The target was a stress-response A/B barrel domain-containing protein from leotiomyceta.

Target sequence: MPVYHVALFKLKPDADPNRICLWQELAHAMVGKVPGLLDLQAGPPLDFTARLAKGFDMGVVVLLDYVESLATMFTHPSHDQVHELYQEVCEDGSTVGYDIEF

Starting nanobody, numbered sequentially along the chain: QWQLVESGGGLVQAGGSLRLSCTASGFTVSSQFMAWYRQTAGNEREWVAFIFINGSKRYAKSVKGRFTISRDNAKNTVYLQMNSLKPEDTAVYYCATLASDGNDYARFHWGQGTPVTVSS

A model of the two together, with the target as the first chain:
Amino acid sequence: MPVYHVALFKLKPDADPNRICLWQELAHAMVGKVPGLLDLQAGPPLDFTARLAKGFDMGVVVLLDYVESLATMFTHPSHDQVHELYQEVCEDGSTVGYDIEF
Amino acid sequence: QWQLVESGGGLVQAGGSLRLSCTASGFTVSSQFMAWYRQTAGNEREWVAFIFINGSKRYAKSVKGRFTISRDNAKNTVYLQMNSLKPEDTAVYYCATLASDGNDYARFHWGQGTPVTVSS
Repeated sequence: MPVYHVALFKLKPDADPNRICLWQELAHAMVGKVPGLLDLQAGPPLDFTARLAKGFDMGVVVLLDYVESLATMFTHPSHDQVHELYQEVCEDGSTVGYDIEF
Repeated sequence: QWQLVESGGGLVQAGGSLRLSCTASGFTVSSQFMAWYRQTAGNEREWVAFIFINGSKRYAKSVKGRFTISRDNAKNTVYLQMNSLKPEDTAVYYCATLASDGNDYARFHWGQGTPVTVSS
């Protein structure tokens, strides 16, 4: 059963935009490096519905073929780089995760 | 504050069996996804077995039918029963769960590992 891994982030007020951009680029680059990671999209709230984002500044949606592949992503070296940037640019303790198996 | 302590590793002949134990503190094993991973020298950790909160289990292809993951909630312990061991099962075995909230989002919390050597 495939999985959507969904996360919402709040950025630090002083986060460097270039580091945020690198974070998104390295996150997308995990596609093709992490076995079973089929697609990844990340970005700020869509302008039309931004009022509904409840203060979150960035979202990610990851499509994986199986839950085992999600666990593999968490331990993959390419994710280590993404995680380092996440810790640099995101508010501590503010991230919301919601994963869906379908 | 969370700790995972593995035990039960050692030297065993091919075809033999071992049971690994992982005792948790700081949380209950029934409230968390629990996993066994293994690592050989110079390689990344690879998953071996998962047990989910609802009790369902998953196994890597290389161990399916030979290894069994289980938990004993009274002892707050997760087991890996390893049967029909092969030399390629030689590795350091790690117990893992999802890291607690905070800066460690989308990461695992790991034990220190227990080495297993399977001789021919």

All structures and binding effects described here were computed, and none was measured.

## Variant 1: N103K

Introduced into the binder, N103K lowered the predicted affinity. Asn103, in CDR3, had hydrogen-bonded through its backbone to target His83 and Gln87 and rested against Gln87 and Asp92. A lysine near an aspartate sounds attractive, but the variant could not be placed reliably on the target, so I cannot say what the lysine did. The starting design remained the parent sequence.

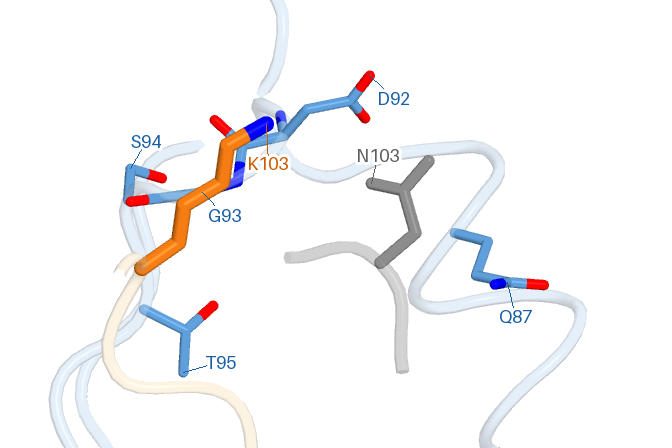
N103K laid onto the earlier design's pose, with the old side chain gray, the new one orange, and target residues including Gln87 and Asp92 blue. These views use one predicted model apiece and draw its polar contacts as dashes; a bond that most other predictions lack is treated as absent in the text.

## Variant 2: R107Y

When R107Y was introduced, predicted binding weakened sharply. Arg107 of CDR3 had formed a salt bridge with Asp80 and leaned on His83, both in a helical stretch of the target. Tyrosine replaces a flexible, positive side chain with a neutral ring, so both charge and shape may have been at fault. No dependable pose emerged, and the parent sequence kept its arginine.

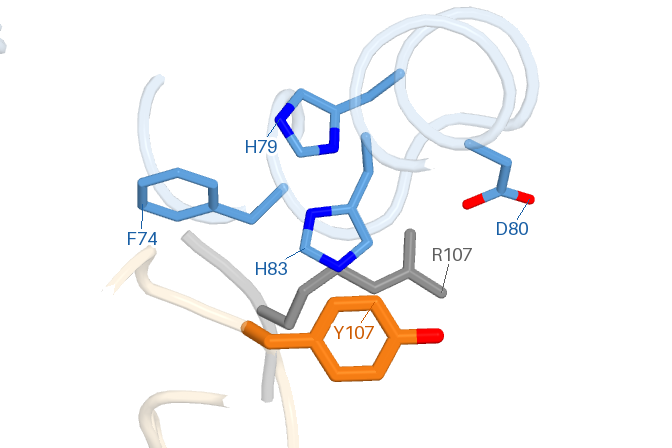
R107Y beside target Phe74, His79, Asp80 and His83.

## Variant 3: G102N

The thing to know about G102N is that it strengthened the modelled interaction. Gly102 of CDR3 had only grazed target Tyr86 and Gly93. Asn102 made a backbone hydrogen bond to Tyr86, packed against Gly93, and hydrogen-bonded to the main chain of target Ser94 and Thr95. A short amide is well suited to the exposed peptide groups of a loop, which probably explains the gain. G102N entered the parent sequence.

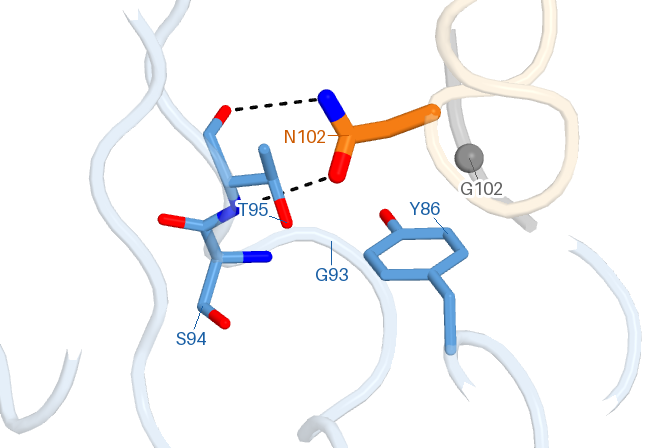
G102N with target Tyr86, Gly93, Ser94 and Thr95.

## Variant 4: Q32N + N103K

I'd call Q32N + N103K a winner for predicted binding, and both were carried forward. Binder position 32, in CDR1, had no lasting target contact before or after. Lys103 kept the backbone bonds to target His83 and Gln87 but gave up the asparagine's contacts with Asp92 and Gly93. Binder Asn102 picked up a bond to the Gly93 backbone, while binder Asp104 lost one to Gln87.

N103K alone had been unfavorable, so context evidently mattered. The difference could have come from Q32N, from having Asn102 next door, or from both.

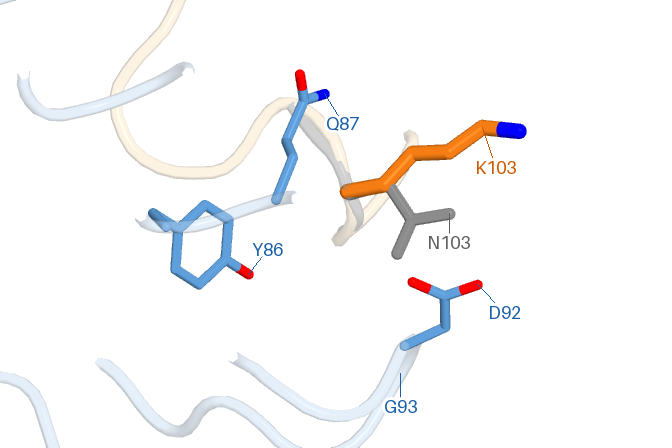
N103K with target Tyr86, Gln87, Asp92 and Gly93.

## Variant 5: R107K

Placed in the new parent sequence, R107K compromised the computed affinity and was not kept. Lysine, like arginine, formed a salt bridge with target Asp80 and lay against His83, although it no longer packed against Asp80. I infer that positive charge supplied only part of what this site favored, with arginine's broad guanidinium group fitting the helix surface better than a small ammonium tip.

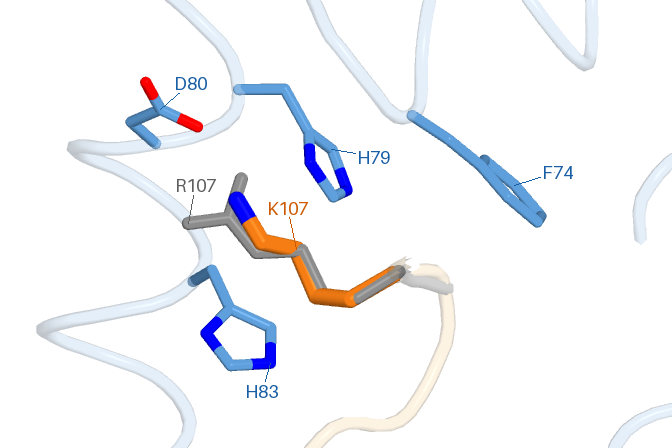
R107K near target Phe74, His79, Asp80 and His83.

## Variant 6: N102G

With the reversion N102G, predicted binding weakened. Glycine preserved the backbone bond to target Tyr86 but lost the packing on Gly93 and the hydrogen bonds to the main chain of Gly93 and Thr95. Since the Tyr86 bond survived, the asparagine's advantage probably lay in its side chain's grip on the target loop. Asn102 stayed.

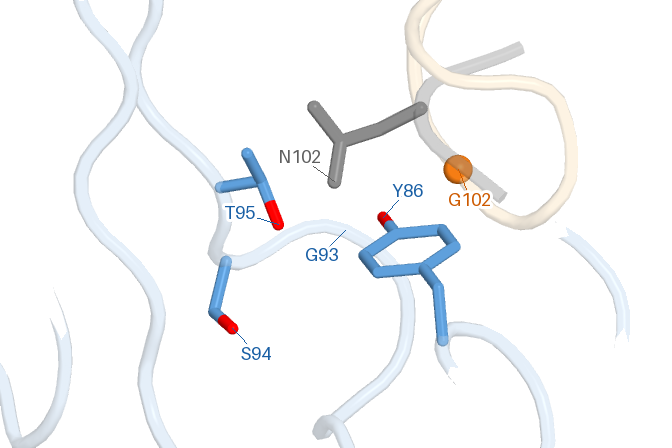
N102G beside target Tyr86, Gly93, Ser94 and Thr95.

## Variant 7: A106W

The point about A106W is that it greatly weakened the modelled interaction. Ala106 of CDR3 had sat against Phe74 on a target helix, and the tryptophan variant had no trustworthy pose. Most likely a space that suited a methyl group could not take an indole, however hydrophobic the surroundings. The parent sequence was unchanged.

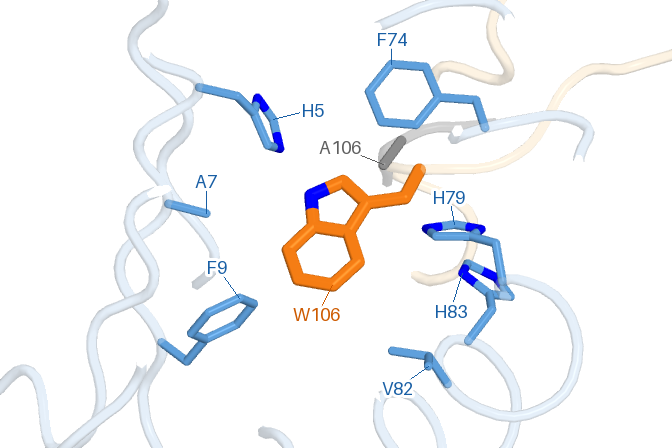
A106W among target residues including Ala7, Phe9, Phe74 and His83.

## Variant 8: R58K + L98I

I'd count R58K + L98I a heavy loser for predicted binding, and neither was retained. Arg58 of CDR2 had paired with target Glu68, and Leu98 of CDR3 had packed against target Phe74. Both substitutions look conservative, but lysine changes the reach and geometry of a salt bridge, and isoleucine moves the branch point next to the backbone. The variant could not be positioned with confidence, and either change might have been responsible.

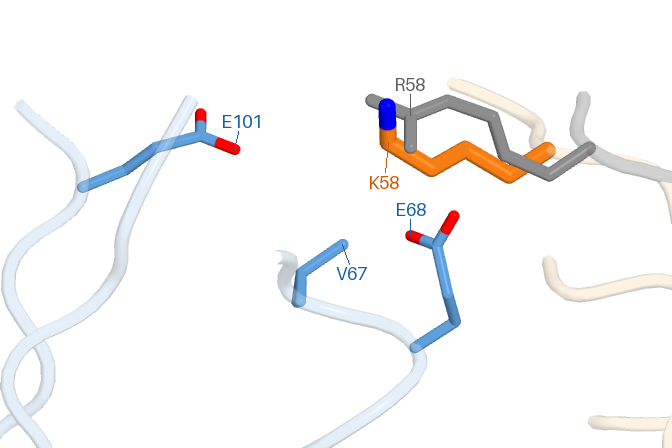
R58K with target Val67, Glu68 and Glu101.

## Variant 9: L98F + N102G

Introduced together, L98F + N102G gave a much poorer predicted affinity and were dropped. Phenylalanine put a larger, rigid group where binder Leu98 had met target Phe74, while glycine removed the amide that had bonded to target Gly93 and Thr95. There was no reliable complex to inspect. N102G alone had cost less in this same parent sequence, which suggests that L98F added harm of its own.

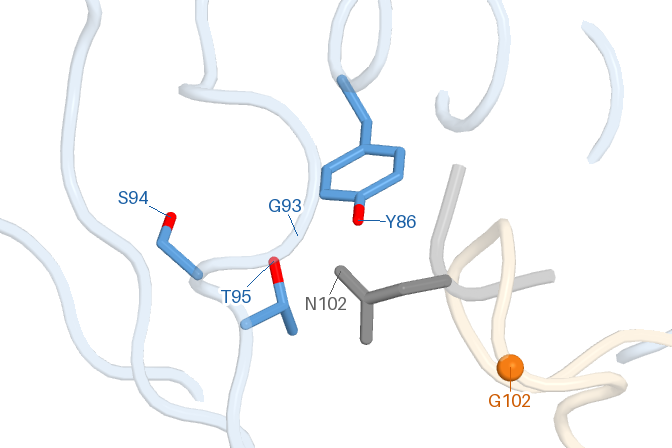
N102G laid onto the earlier design's pose, with target Tyr86, Gly93, Ser94 and Thr95.

## Variant 10: S31D + K57L

When S31D + K57L went into the binder, predicted binding improved, and this became the parent sequence. Neither position 31 in CDR1 nor position 57 in CDR2 touched the target consistently, before or after. Elsewhere, binder Asn102 gained packing against target Thr95. Both substitutions made the binder's charge more negative and might have affected its loop conformations, but the contacts do not really explain the gain or show which one mattered.

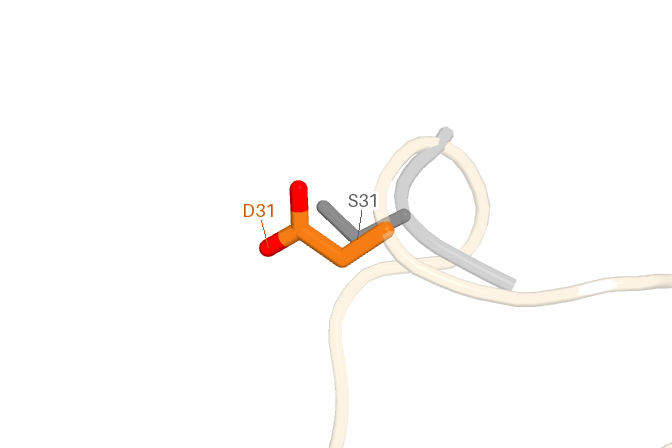
S31D, with no target residue close enough to be drawn.

## Variant 11: L98F + N102G

What matters about L98F + N102G in the updated parent sequence is that it severely weakened the computed interaction. This time there was a pose to read. Phe98 still met target Phe74, but Gly102 lost all steady contact with target Tyr86 and the Gly93 to Thr95 loop. Binder Lys103 also lost its backbone bonds to target His83 and Gln87, and binder Tyr105 came off target Ala7. The pair seems to have loosened a whole stretch of CDR3, and it was not kept.

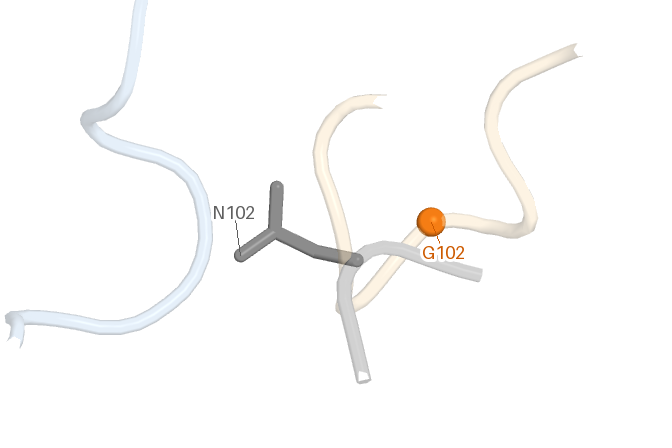
N102G with the old binder laid onto the new pose, and no target residue near enough to draw.

## Variant 12: F52L + L98H

I'd call F52L + L98H a major loss for predicted binding. Phe52 of CDR2 had covered target Val67, and binder Leu98 had lain against target Phe74. Leucine offers less surface than phenylalanine, and histidine brings polarity to a greasy contact, so both patches may have suffered. With two changes and no credible pose, I cannot divide the blame. Neither went forward.

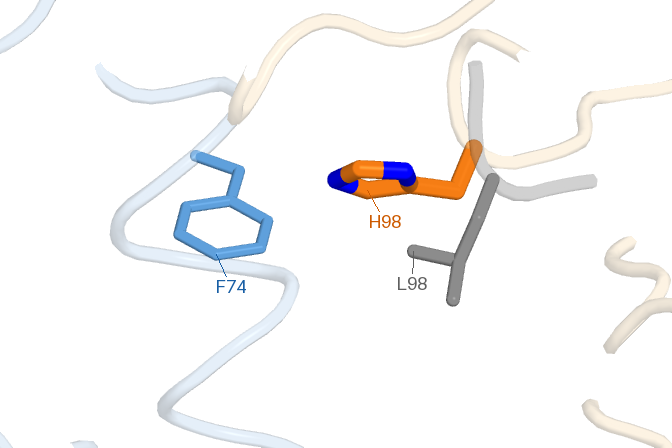
L98H beside target Phe74.

## Variant 13: D104E + Y105S

Built into CDR3, D104E + Y105S badly compromised the predicted affinity and were discarded. Asp104 had only brushed target His83 and Gln87. Tyr105, however, had reached His5, Ala7 and Gly97 on the target's strands, packed against Tyr86 and Thr95, and made a backbone bond to His83. Serine could hardly fill that space, so I suspect the missing ring, although the substitutions were not separated and the variant's placement was uncertain.

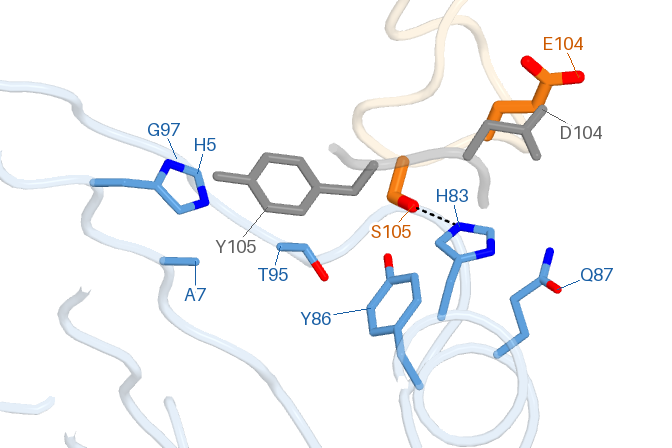
D104E + Y105S with target His5, Ala7, His83, Tyr86, Gln87, Thr95 and Gly97.

## Variant 14: R58I + D104S

Once R58I + D104S was introduced, modelled binding fell steeply, and the parent sequence stood. Isoleucine could not replace binder Arg58's salt bridge to target Glu68, while serine removed a charge lying lightly against target His83 and Gln87. No convincing pose was found. Both variants that altered Arg58 fared very poorly, which hints that the bridge mattered, but each carried a second substitution.

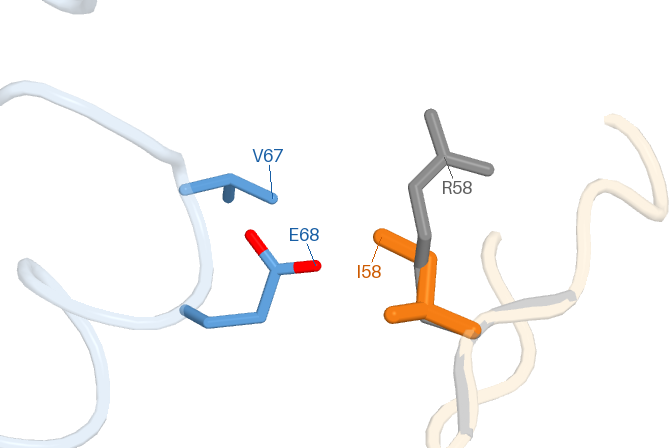
R58I laid onto the earlier design's pose, beside target Val67 and Glu68.

## Variant 15: L57I + N102E

The thing to know about L57I + N102E is that it weakened the predicted interaction, so it was not adopted. Binder position 57 still made no persistent target contact. Glu102 kept the backbone bond to target Tyr86 and the packing on Gly93, but lost the other bond to Tyr86, the packing on Thr95 and the bonds to the loop's main chain. Glutamate is longer than asparagine and its carboxylate cannot donate hydrogen bonds, making it the likelier cause.

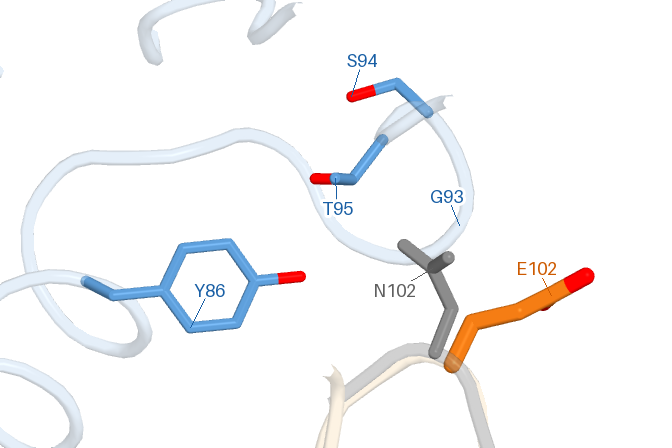
N102E with target Tyr86, Gly93, Ser94 and Thr95.

## Variant 16: N102G + K103N

I'd rate N102G + K103N a big loser for computed binding, and the parent sequence was retained. Gly102 held only its backbone bond to target Tyr86. Binder Lys103 had by now acquired a salt bridge with target Asp92; Asn103 lost that and the backbone bond to His83, engaging only Gln87. The drop exceeded that of N102G alone in an earlier parent sequence, consistent with lysine having become useful in this background.

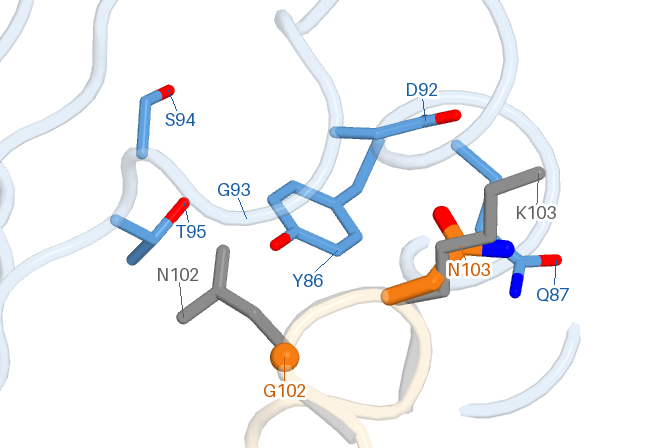
N102G + K103N with target Tyr86, Gln87 and Asp92 through Thr95.

## Variant 17: N102E + D104G

Introduced into the binder, N102E + D104G gave a far lower predicted affinity and were not kept. The pose shifted. Glu102 traded the asparagine's network for a main-chain bond to target Gly93, and its charge sat close to that of target Asp92. Gly104 skimmed target Tyr86 and Thr95 instead of His83 and Gln87.

Binder Asp101 gained contacts with target His83 and Tyr86, but binder Lys103 and Tyr105 lost their backbone bonds to that helix. Charge repulsion and glycine's flexibility may both have unseated CDR3.

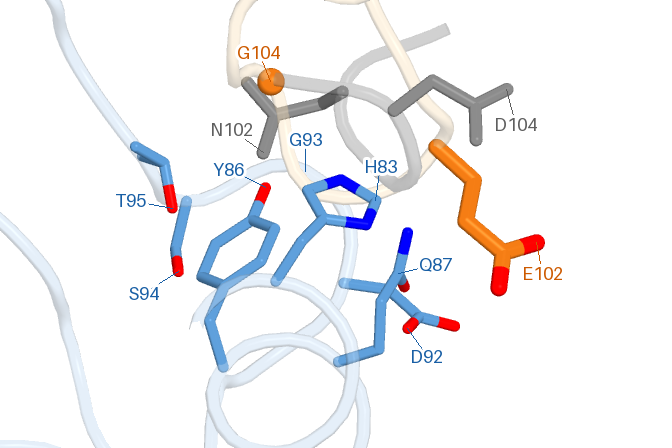
N102E + D104G with target His83, Tyr86, Gln87 and Asp92 through Thr95.

## The best design and what the target favors

The best design was variant 10, carrying S31D + Q32N + K57L + G102N + N103K. It was predicted to bind far better than the starting nanobody, with a confidently modelled interface.

Final sequence: QWQLVESGGGLVQAGGSLRLSCTASGFTVSDNFMAWYRQTAGNEREWVAFIFINGSLRYAKSVKGRFTISRDNAKNTVYLQMNSLKPEDTAVYYCATLASDNKDYARFHWGQGTPVTVSS

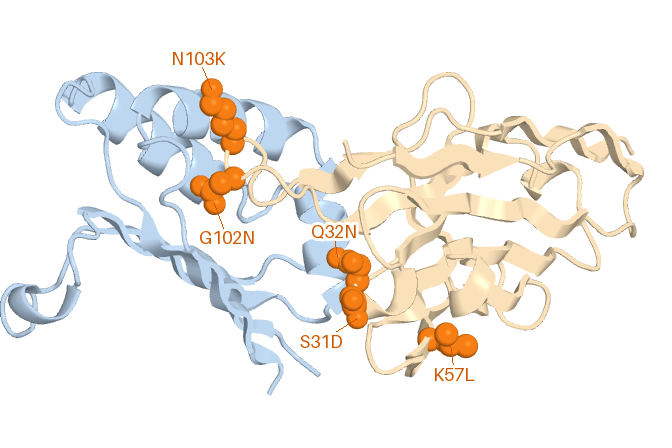
The whole final complex, with the target pale blue, the binder pale orange and the side chains that differ from the start as orange spheres.

The predictions favored a CDR3 that engaged the target's helices, strands and loop together. The clearest preferences, each isolated by a single substitution, were asparagine at binder position 102 to bond with the target's Gly93 to Thr95 backbone, a small alanine at 106 against target Phe74, and arginine at 107 against target Asp80 and His83. Lysine at 103, near target Asp92, was favored only in designs that also had Asn32 and Asn102.

Paired substitutions suggested, less firmly, keeping the binder's aromatic Tyr105 against the strands, aliphatic Leu98 against target Phe74, Phe52 over target Val67 and positive Arg58 opposite target Glu68. Binder Tyr37, Glu44, Trp47, Phe50, Phe108 and Trp110 covered the helical surface from target Glu68 to Pro77 but were never varied. Binder Asp31, Asn32 and Leu57 arrived in improved variants without any steady contact of their own.

The predictions disfavored glycine or glutamate at binder position 102, a bulky ring at 106, and tyrosine or even lysine at 107, as well as every pair that replaced Arg58, Leu98 or Tyr105. The gains came from giving a loosely engaged loop position a side chain that could hydrogen-bond, and from changes around it and away from the interface, with the existing hydrophobic contacts and salt bridges left intact.